# Designing a minibinder against a cupin domain

The binder covers a patch of strands and loops on a cupin domain-containing protein from Undibacterium. The patch has a largely hydrophobic middle, with polar and charged side chains around it.

Target sequence: MAIPYLQSGQVCSVLPADVATDTLQSLALFKDPHLEVIRMVLPAGKTIPPHHVNGPITIHCLAGEVAVKSEQQTYSLDAGDLQYFAGGVEHQLEAMQASVLLVSIVLIPSSAS

The starting design is a helical minibinder of 77 residues: QSERERERERRQKEARELIREGMEDPRFNPLEIFIILQEVEAFPEQESIDLLEKLLKKKKAPKHDFELLKKIRKKLQ

Folding the sequences together gives this model.
Amino acid sequence: MAIPYLQSGQVCSVLPADVATDTLQSLALFKDPHLEVIRMVLPAGKTIPPHHVNGPITIHCLAGEVAVKSEQQTYSLDAGDLQYFAGGVEHQLEAMQASVLLVSIVLIPSSAS
Amino acid sequence: QSERERERERRQKEARELIREGMEDPRFNPLEIFIILQEVEAFPEQESIDLLEKLLKKKKAPKHDFELLKKIRKKLQ
Repeated sequence: MAIPYLQSGQVCSVLPADVATDTLQSLALFKDPHLEVIRMVLPAGKTIPPHHVNGPITIHCLAGEVAVKSEQQTYSLDAGDLQYFAGGVEHQLEAMQASVLLVSIVLIPSSAS
Repeated sequence: QSERERERERRQKEARELIREGMEDPRFNPLEIFIILQEVEAFPEQESIDLLEKLLKKKKAPKHDFELLKKIRKKLQ
């Protein structure tokens, strides 16, 4: 049984103060028919290879530093920074330090098209 | 020792459940694949590796996901 998703109205601590980053687990905090929110935990040097999602995505750096490459540009996200990509825009990430990201994805089903 | 083994078994079960849920989810995305690969890499076992390979094939995952899975399988052997 996977870790249970947040139910409507429930609160979680995305970045609990008493947990070391290297013990924190990446997971979907919830996923409903329209929205998914993911806590992504990356050790220093870890990469997420080039990818895209069908809907809009935000990448909010809560701790550490990540480099994001998209369309031949490189962006740096420090704690507090938020980046937005439209659906279909390819990007990749590299953690310059141990990092925690909050990722929100608008889910666009493809079955109707 | 016993608690560590129970934790490993719990994480391995979670990975299998995530993979099975992903098999049936038409809105599955590459970041979910990445999360599962992280979990299987941290707590490898033959069943989750085999299930993940099936998931990657069903979702037509890119080569780099299969390359990482191949490395995980090699470490287990």

All structures and changes in binding described here are computed predictions, not experimental observations.

At the outset, the binder's second helix lays L31, F34 and I35 across the target's middle, around M40. The preceding loop reaches toward the target's K31, the first helix lies by the target's N-terminus, and the fourth helix meets the target's P49. Every swap is made in the binder, on the running best, which is initially the starting design.

## The loop and the second helix

Does the R27T candidate show enhanced predicted affinity over the running best?

Result: Yes, enhanced. In the binder's loop, R27 hydrogen-bonds to the target's K31 and to the backbone of its D32 and P33, while resting against its P33, L107 and P109. Threonine keeps the L107 and P109 contacts and hydrogen-bonds to K31 through its side chain. A short polar group may suit this spot better than a long, flexible cation beside a lysine. R27T is carried forward.

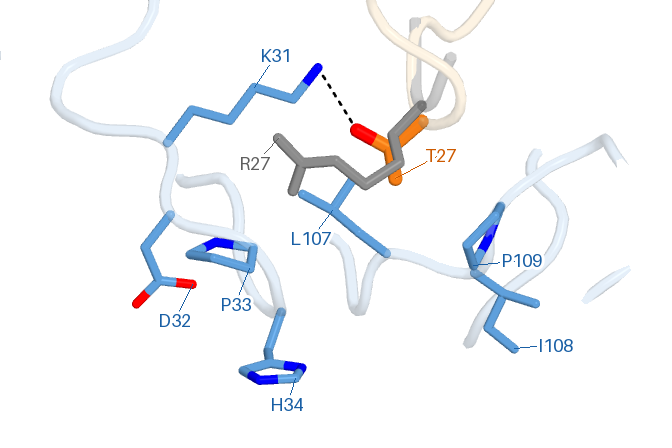
R27T near the target's K31, P33, L107 and P109, with the old side chain in gray, the new one in orange and target residues in blue. Here and below, any dashes link polar atoms that lie close in one sampled model; the description keeps to bonds found in a majority of the models.

Would you expect E32D to destabilise the binder–target complex?

Result: No, complex stability likely stays the same. On the second helix, either acid forms a salt bridge with the target's K31 and sits near the like charge of its E36. Aspartate gives up some packing against both, while the binder's L31 gains contact with the target's I38 and I105. Charge seems to matter more here than length. The running best is unchanged.

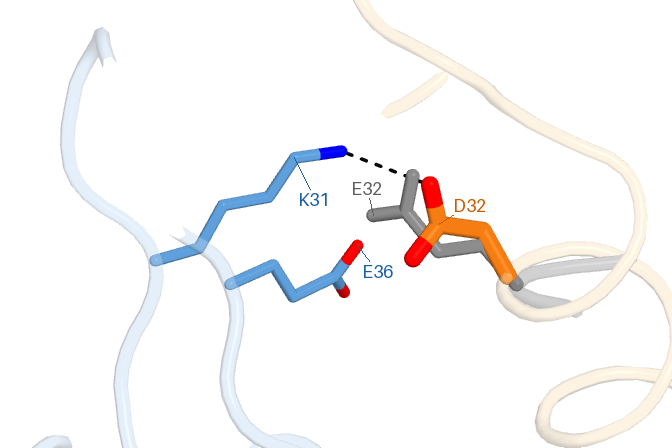
E32D beside the target's K31 and E36.

How does E17D+E21Y+I35R+Q38M compare with the running best in predicted affinity?

Result: It falls far short. The candidate cannot be placed reliably on the target, so its contacts are unknown. In the running best, the binder's E17 and E21 only graze the target. Its I35, however, nestles among the target's S26, L27, I38 and M40, and its Q38 hydrogen-bonds to the target's S26 and V41 backbone. Putting a charge in a greasy site and removing those hydrogen bonds are both plausible costs, though neither is isolated.

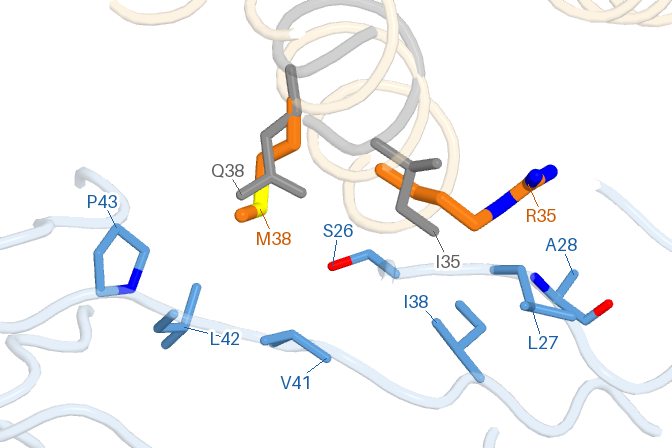
I35R and Q38M near the target's S26, L27, I38 and V41.

## The first helix and the middle of the interface

Is R11Q predicted to enhance affinity?

Result: No, affinity is diminished. R11, on the first helix, lies against the target's Q25, which the shorter glutamine hardly reaches. The binder also loses a hydrogen bond from its E14 to Q25 and a salt bridge from its E41 to the target's K46. Arginine may help seat this edge of the binder.

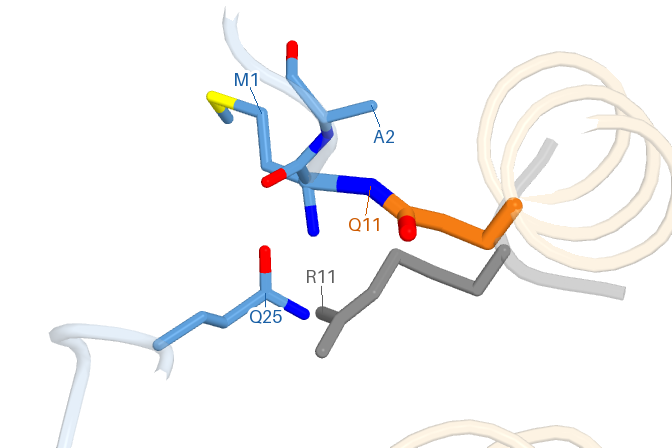
R11Q near the target's M1, A2 and Q25.

Would you expect D25V+L31P+E32N+E39A to destabilise the complex?

Result: Yes, it is likely destabilised severely, and no dependable binding arrangement emerges. The swaps remove both binder acids that pair with the target's K31, namely D25 and E32, along with the hydrogen bond from the binder's E39 to the target's Q25. Proline also replaces the leucine that fits against the target's M40, I48 and H51. Any of these losses could contribute.

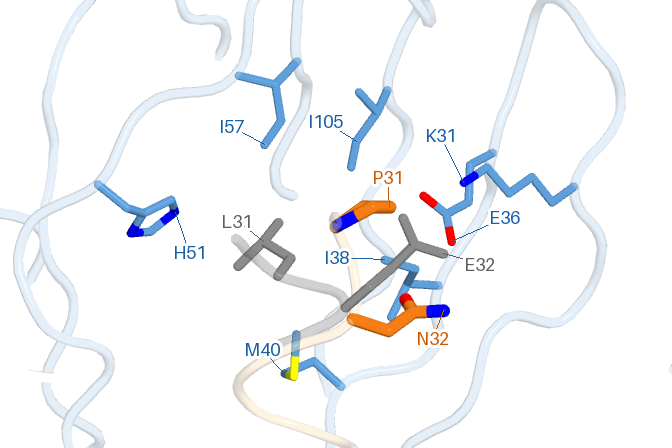
L31P and E32N, with the candidate laid onto the earlier design's pose, near the target's K31, E36, M40 and H51.

How does T27R+E32R+E39Q+H64N compare with the running best in modelled affinity?

Result: It falls well short. The binder's R32 forms a salt bridge with the target's E36 and a hydrogen bond to its Y5, but the salt bridge from this position to the target's K31 is gone. The binder's Q39 loses the hydrogen bond to the target's Q25, while its N64 still meets the target's P49. Position 27 returns to the less favored arginine, and the binder's P26 loses its backbone hydrogen bond with the target's S110. Two added arginines near K31 may be unwelcome, but the cost cannot be divided among the swaps.

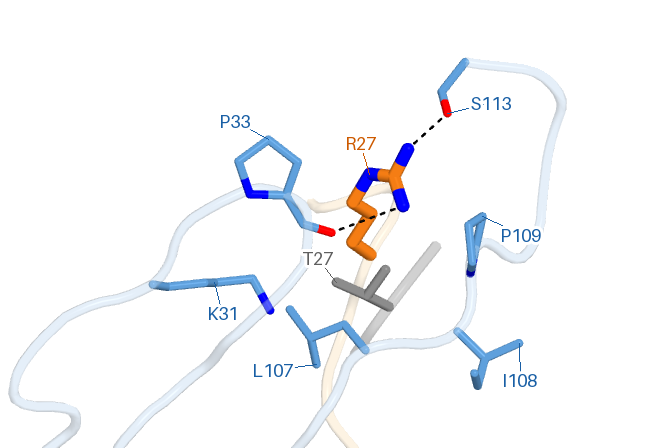
T27R near the target's K31, P33, L107 and P109.

Does R11F+E17I+P26H+T27L show enhanced predicted affinity?

Result: No, diminished. The binder's F11 still lies against the target's Q25, and its I17 meets the target's A2. In the loop, H26 lacks proline's backbone hydrogen bond with the target's S110. L27 adds contact with the target's P33 but can bond to the target's K31 only through its backbone. The extra hydrophobic surface apparently fails to repay what is lost.

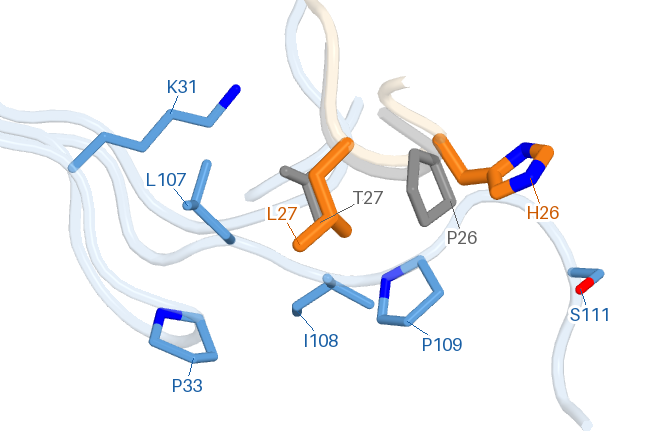
T27L and P26H near the target's K31, P33, L107 and P109.

Would you expect R11K+K13E+E14D+L31M to destabilise the complex?

Result: Yes, it is likely destabilised. The binder's K11 only brushes the target's Q25, and its D14 loses glutamate's hydrogen bond to that residue. Position 13 makes no lasting contact either way. The binder's M31 keeps leucine's partners and adds the target's I105. A weaker hold on Q25 would echo R11Q, although the methionine cannot be judged separately.

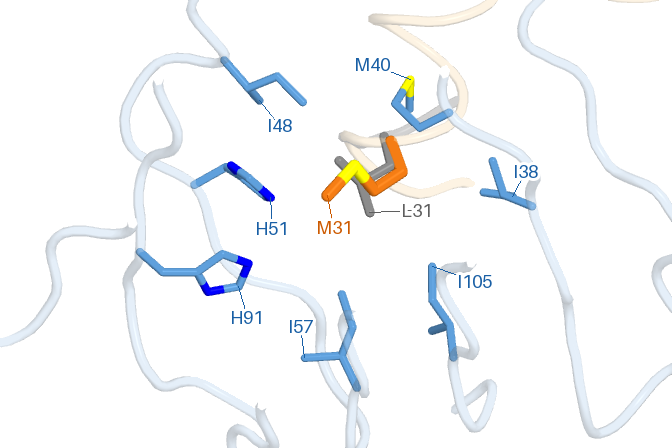
L31M among the target's M40, I48, H51 and I105.

How does L37Y compare with the running best in predicted affinity?

Result: It falls far short. Neither side chain at this second-helix position stays in contact with the target, yet the binder settles into a different pose. Direct contacts do not explain the loss. The bulkier ring may disturb the binder's own packing.

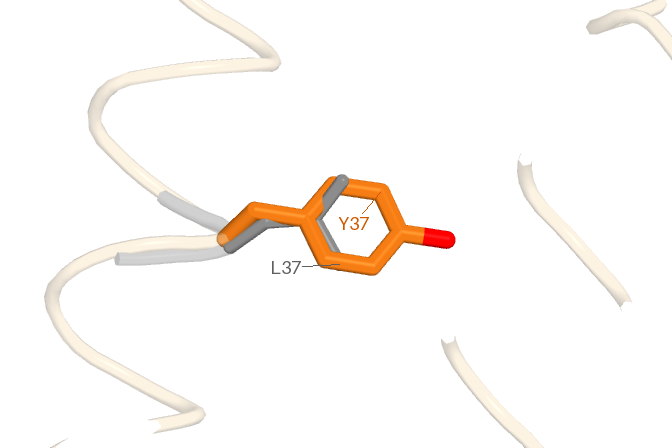
L37Y, with the old binder laid onto the new pose and no target residue close enough to be drawn.

Is E17P predicted to enhance affinity?

Result: No, affinity is diminished. Both glutamate and proline merely skim the target's M1 and A2, so the contacts offer little explanation. Proline lacks the backbone hydrogen that helical bonding needs, and it probably strains the first helix.

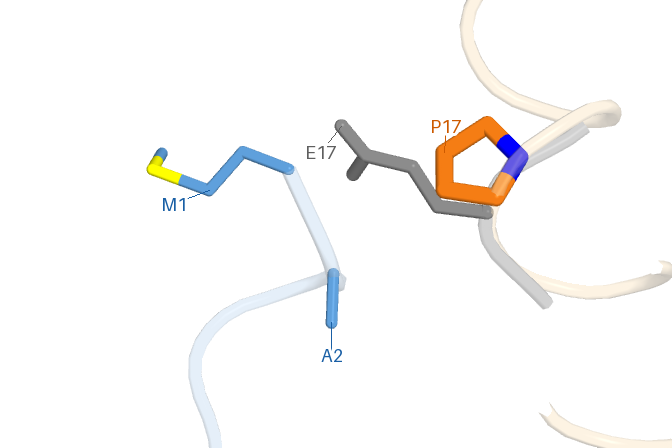
E17P beside the target's M1 and A2.

Would you expect E17V to destabilise the complex?

Result: No, stability likely stays the same. Valine lets go of the faint contact with the target's M1 and A2 at no evident cost. This supports the idea that proline's penalty comes from its effect on the backbone. The running best still carries only R27T.

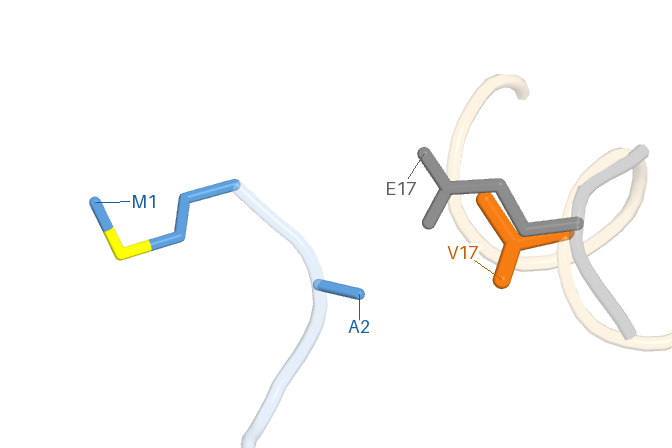
E17V beside the target's M1 and A2.

## The fourth helix and the rim

How does E32D+I35V+H64P+D65F compare with the running best in predicted affinity?

Result: It outperforms the running best. The binder's D65 has no lasting target contact, whereas F65 lies against the target's P49 and H51. The binder's P64 keeps the P49 contact, and its L68 joins in. On the second helix, D32 retains the salt bridge to the target's K31, and V35 keeps the target's S26 and M40 while releasing its L27 and I38. E32D alone is neutral, so the new hydrophobic cluster around P49 is an appealing explanation, though no single swap can take the credit. All four are carried forward.

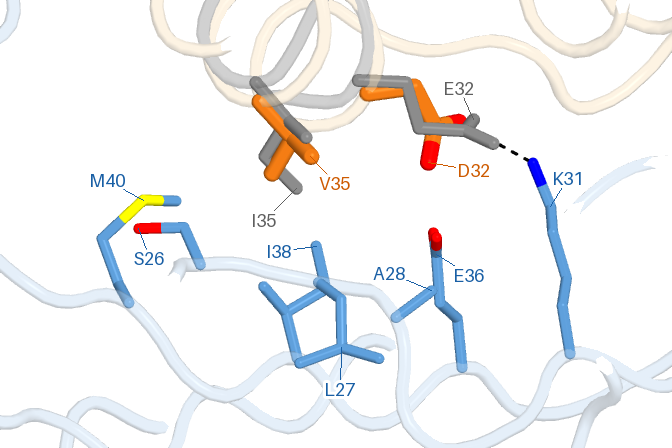
I35V and E32D near the target's S26, K31, E36, I38 and M40.

Does F65L show enhanced predicted affinity over the new running best?

Result: No, diminished. Leucine still reaches the target's P49 but loses its H51, and a hydrogen bond gained between the binder's E39 and the target's Q25 does not compensate. The broad aromatic ring seems better able to span the proline and the histidine.

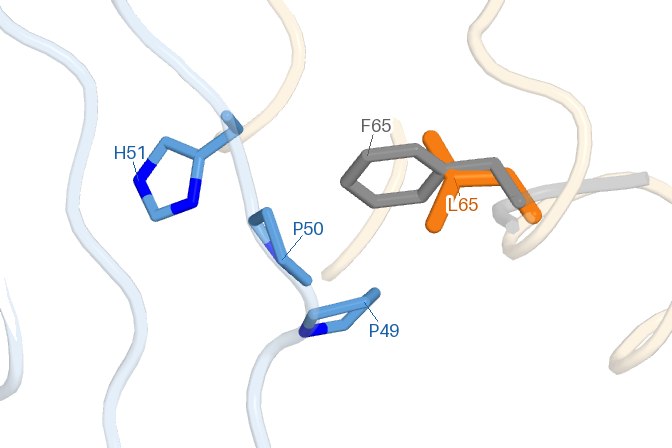
F65L beside the target's P49, P50 and H51.

Would you expect L18Q to destabilise the complex?

Result: No, stability likely stays the same. Neither leucine nor glutamine at this first-helix position engages the target consistently, which may be why a polar side chain is tolerated. The swap is not kept.

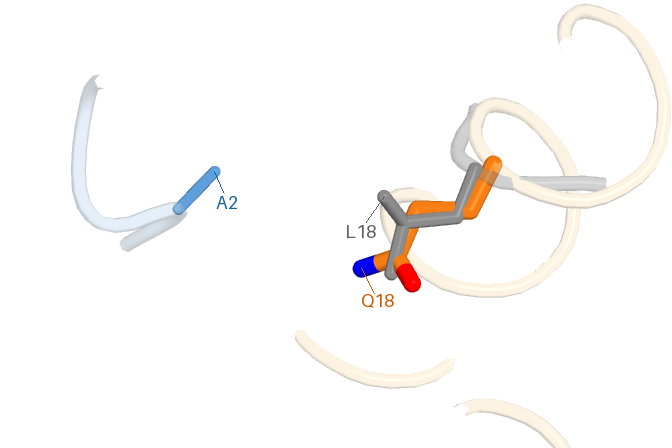
L18Q near the target's A2.

How does P62K compare with the running best in modelled affinity?

Result: It matches the running best closely. In the loop before the fourth helix, the binder's P62 just grazes the target's P50, and lysine makes no lasting contact. That light touch appears dispensable, and the running best stays as it is.

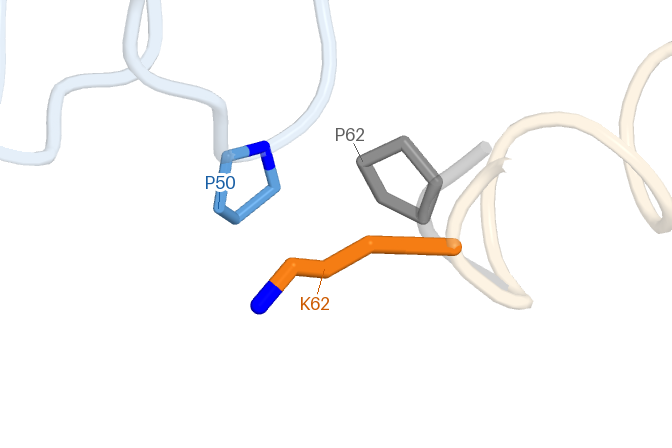
P62K near the target's P50.

Is E17K+E21D+D32H+E41Q predicted to enhance affinity?

Result: No, affinity is greatly diminished. Binder positions 17 and 21 have little or no contact to lose. The binder's H32 hydrogen-bonds to the target's E36 but forfeits the salt bridge to its K31, and the binder's Q41 forfeits the one to the target's K46. The binder's F34 also slips off the target's L42. Losing charge pairs on both flanks is a likely cause, though neither swap is tested alone.

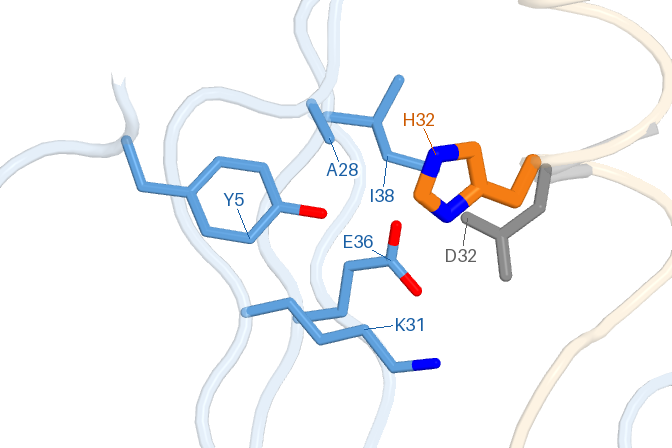
D32H near the target's K31, E36 and I38.

## What this target wants from a binder

The best design overall carries R27T+E32D+I35V+H64P+D65F. Its predicted binding is far better than that of the starting design, and its interface is modelled with confidence.

Final sequence: QSERERERERRQKEARELIREGMEDPTFNPLDIFVILQEVEAFPEQESIDLLEKLLKKKKAPKPFFELLKKIRKKLQ

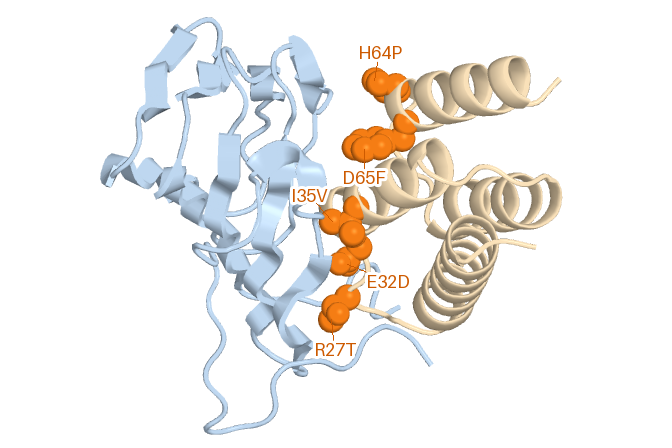
The whole final complex, with the target in pale blue, the binder in pale orange and side chains that differ from the start as orange spheres.

The predictions favor a hydrophobic center, with the binder's L31, F34 and V35 covering the target around M40 and I48. F34 makes broad contact but is never varied. Next to this center, they favor an aromatic ring at binder position 65, spanning the target's P49 and H51, with the binder's P64 and L68 alongside.

Around the rim, they favor short, polar threonine at binder position 27 and arginine at position 11, facing the target's Q25. The best design also keeps acids at binder positions 25 and 32 for the target's K31, an acid at 41 for the target's K46, and glutamine at 38 for the target's S26 and V41 backbone. Either acid serves at position 32, while the need for these charges and for Q38 is inferred from combined swaps.

The predictions argue against proline at binder position 17, tyrosine at 37, and combinations that strip the salt bridges or put charge into the hydrophobic center. Valine at 17, glutamine at 18 and lysine at 62 are each tolerated, but bring no predicted gain.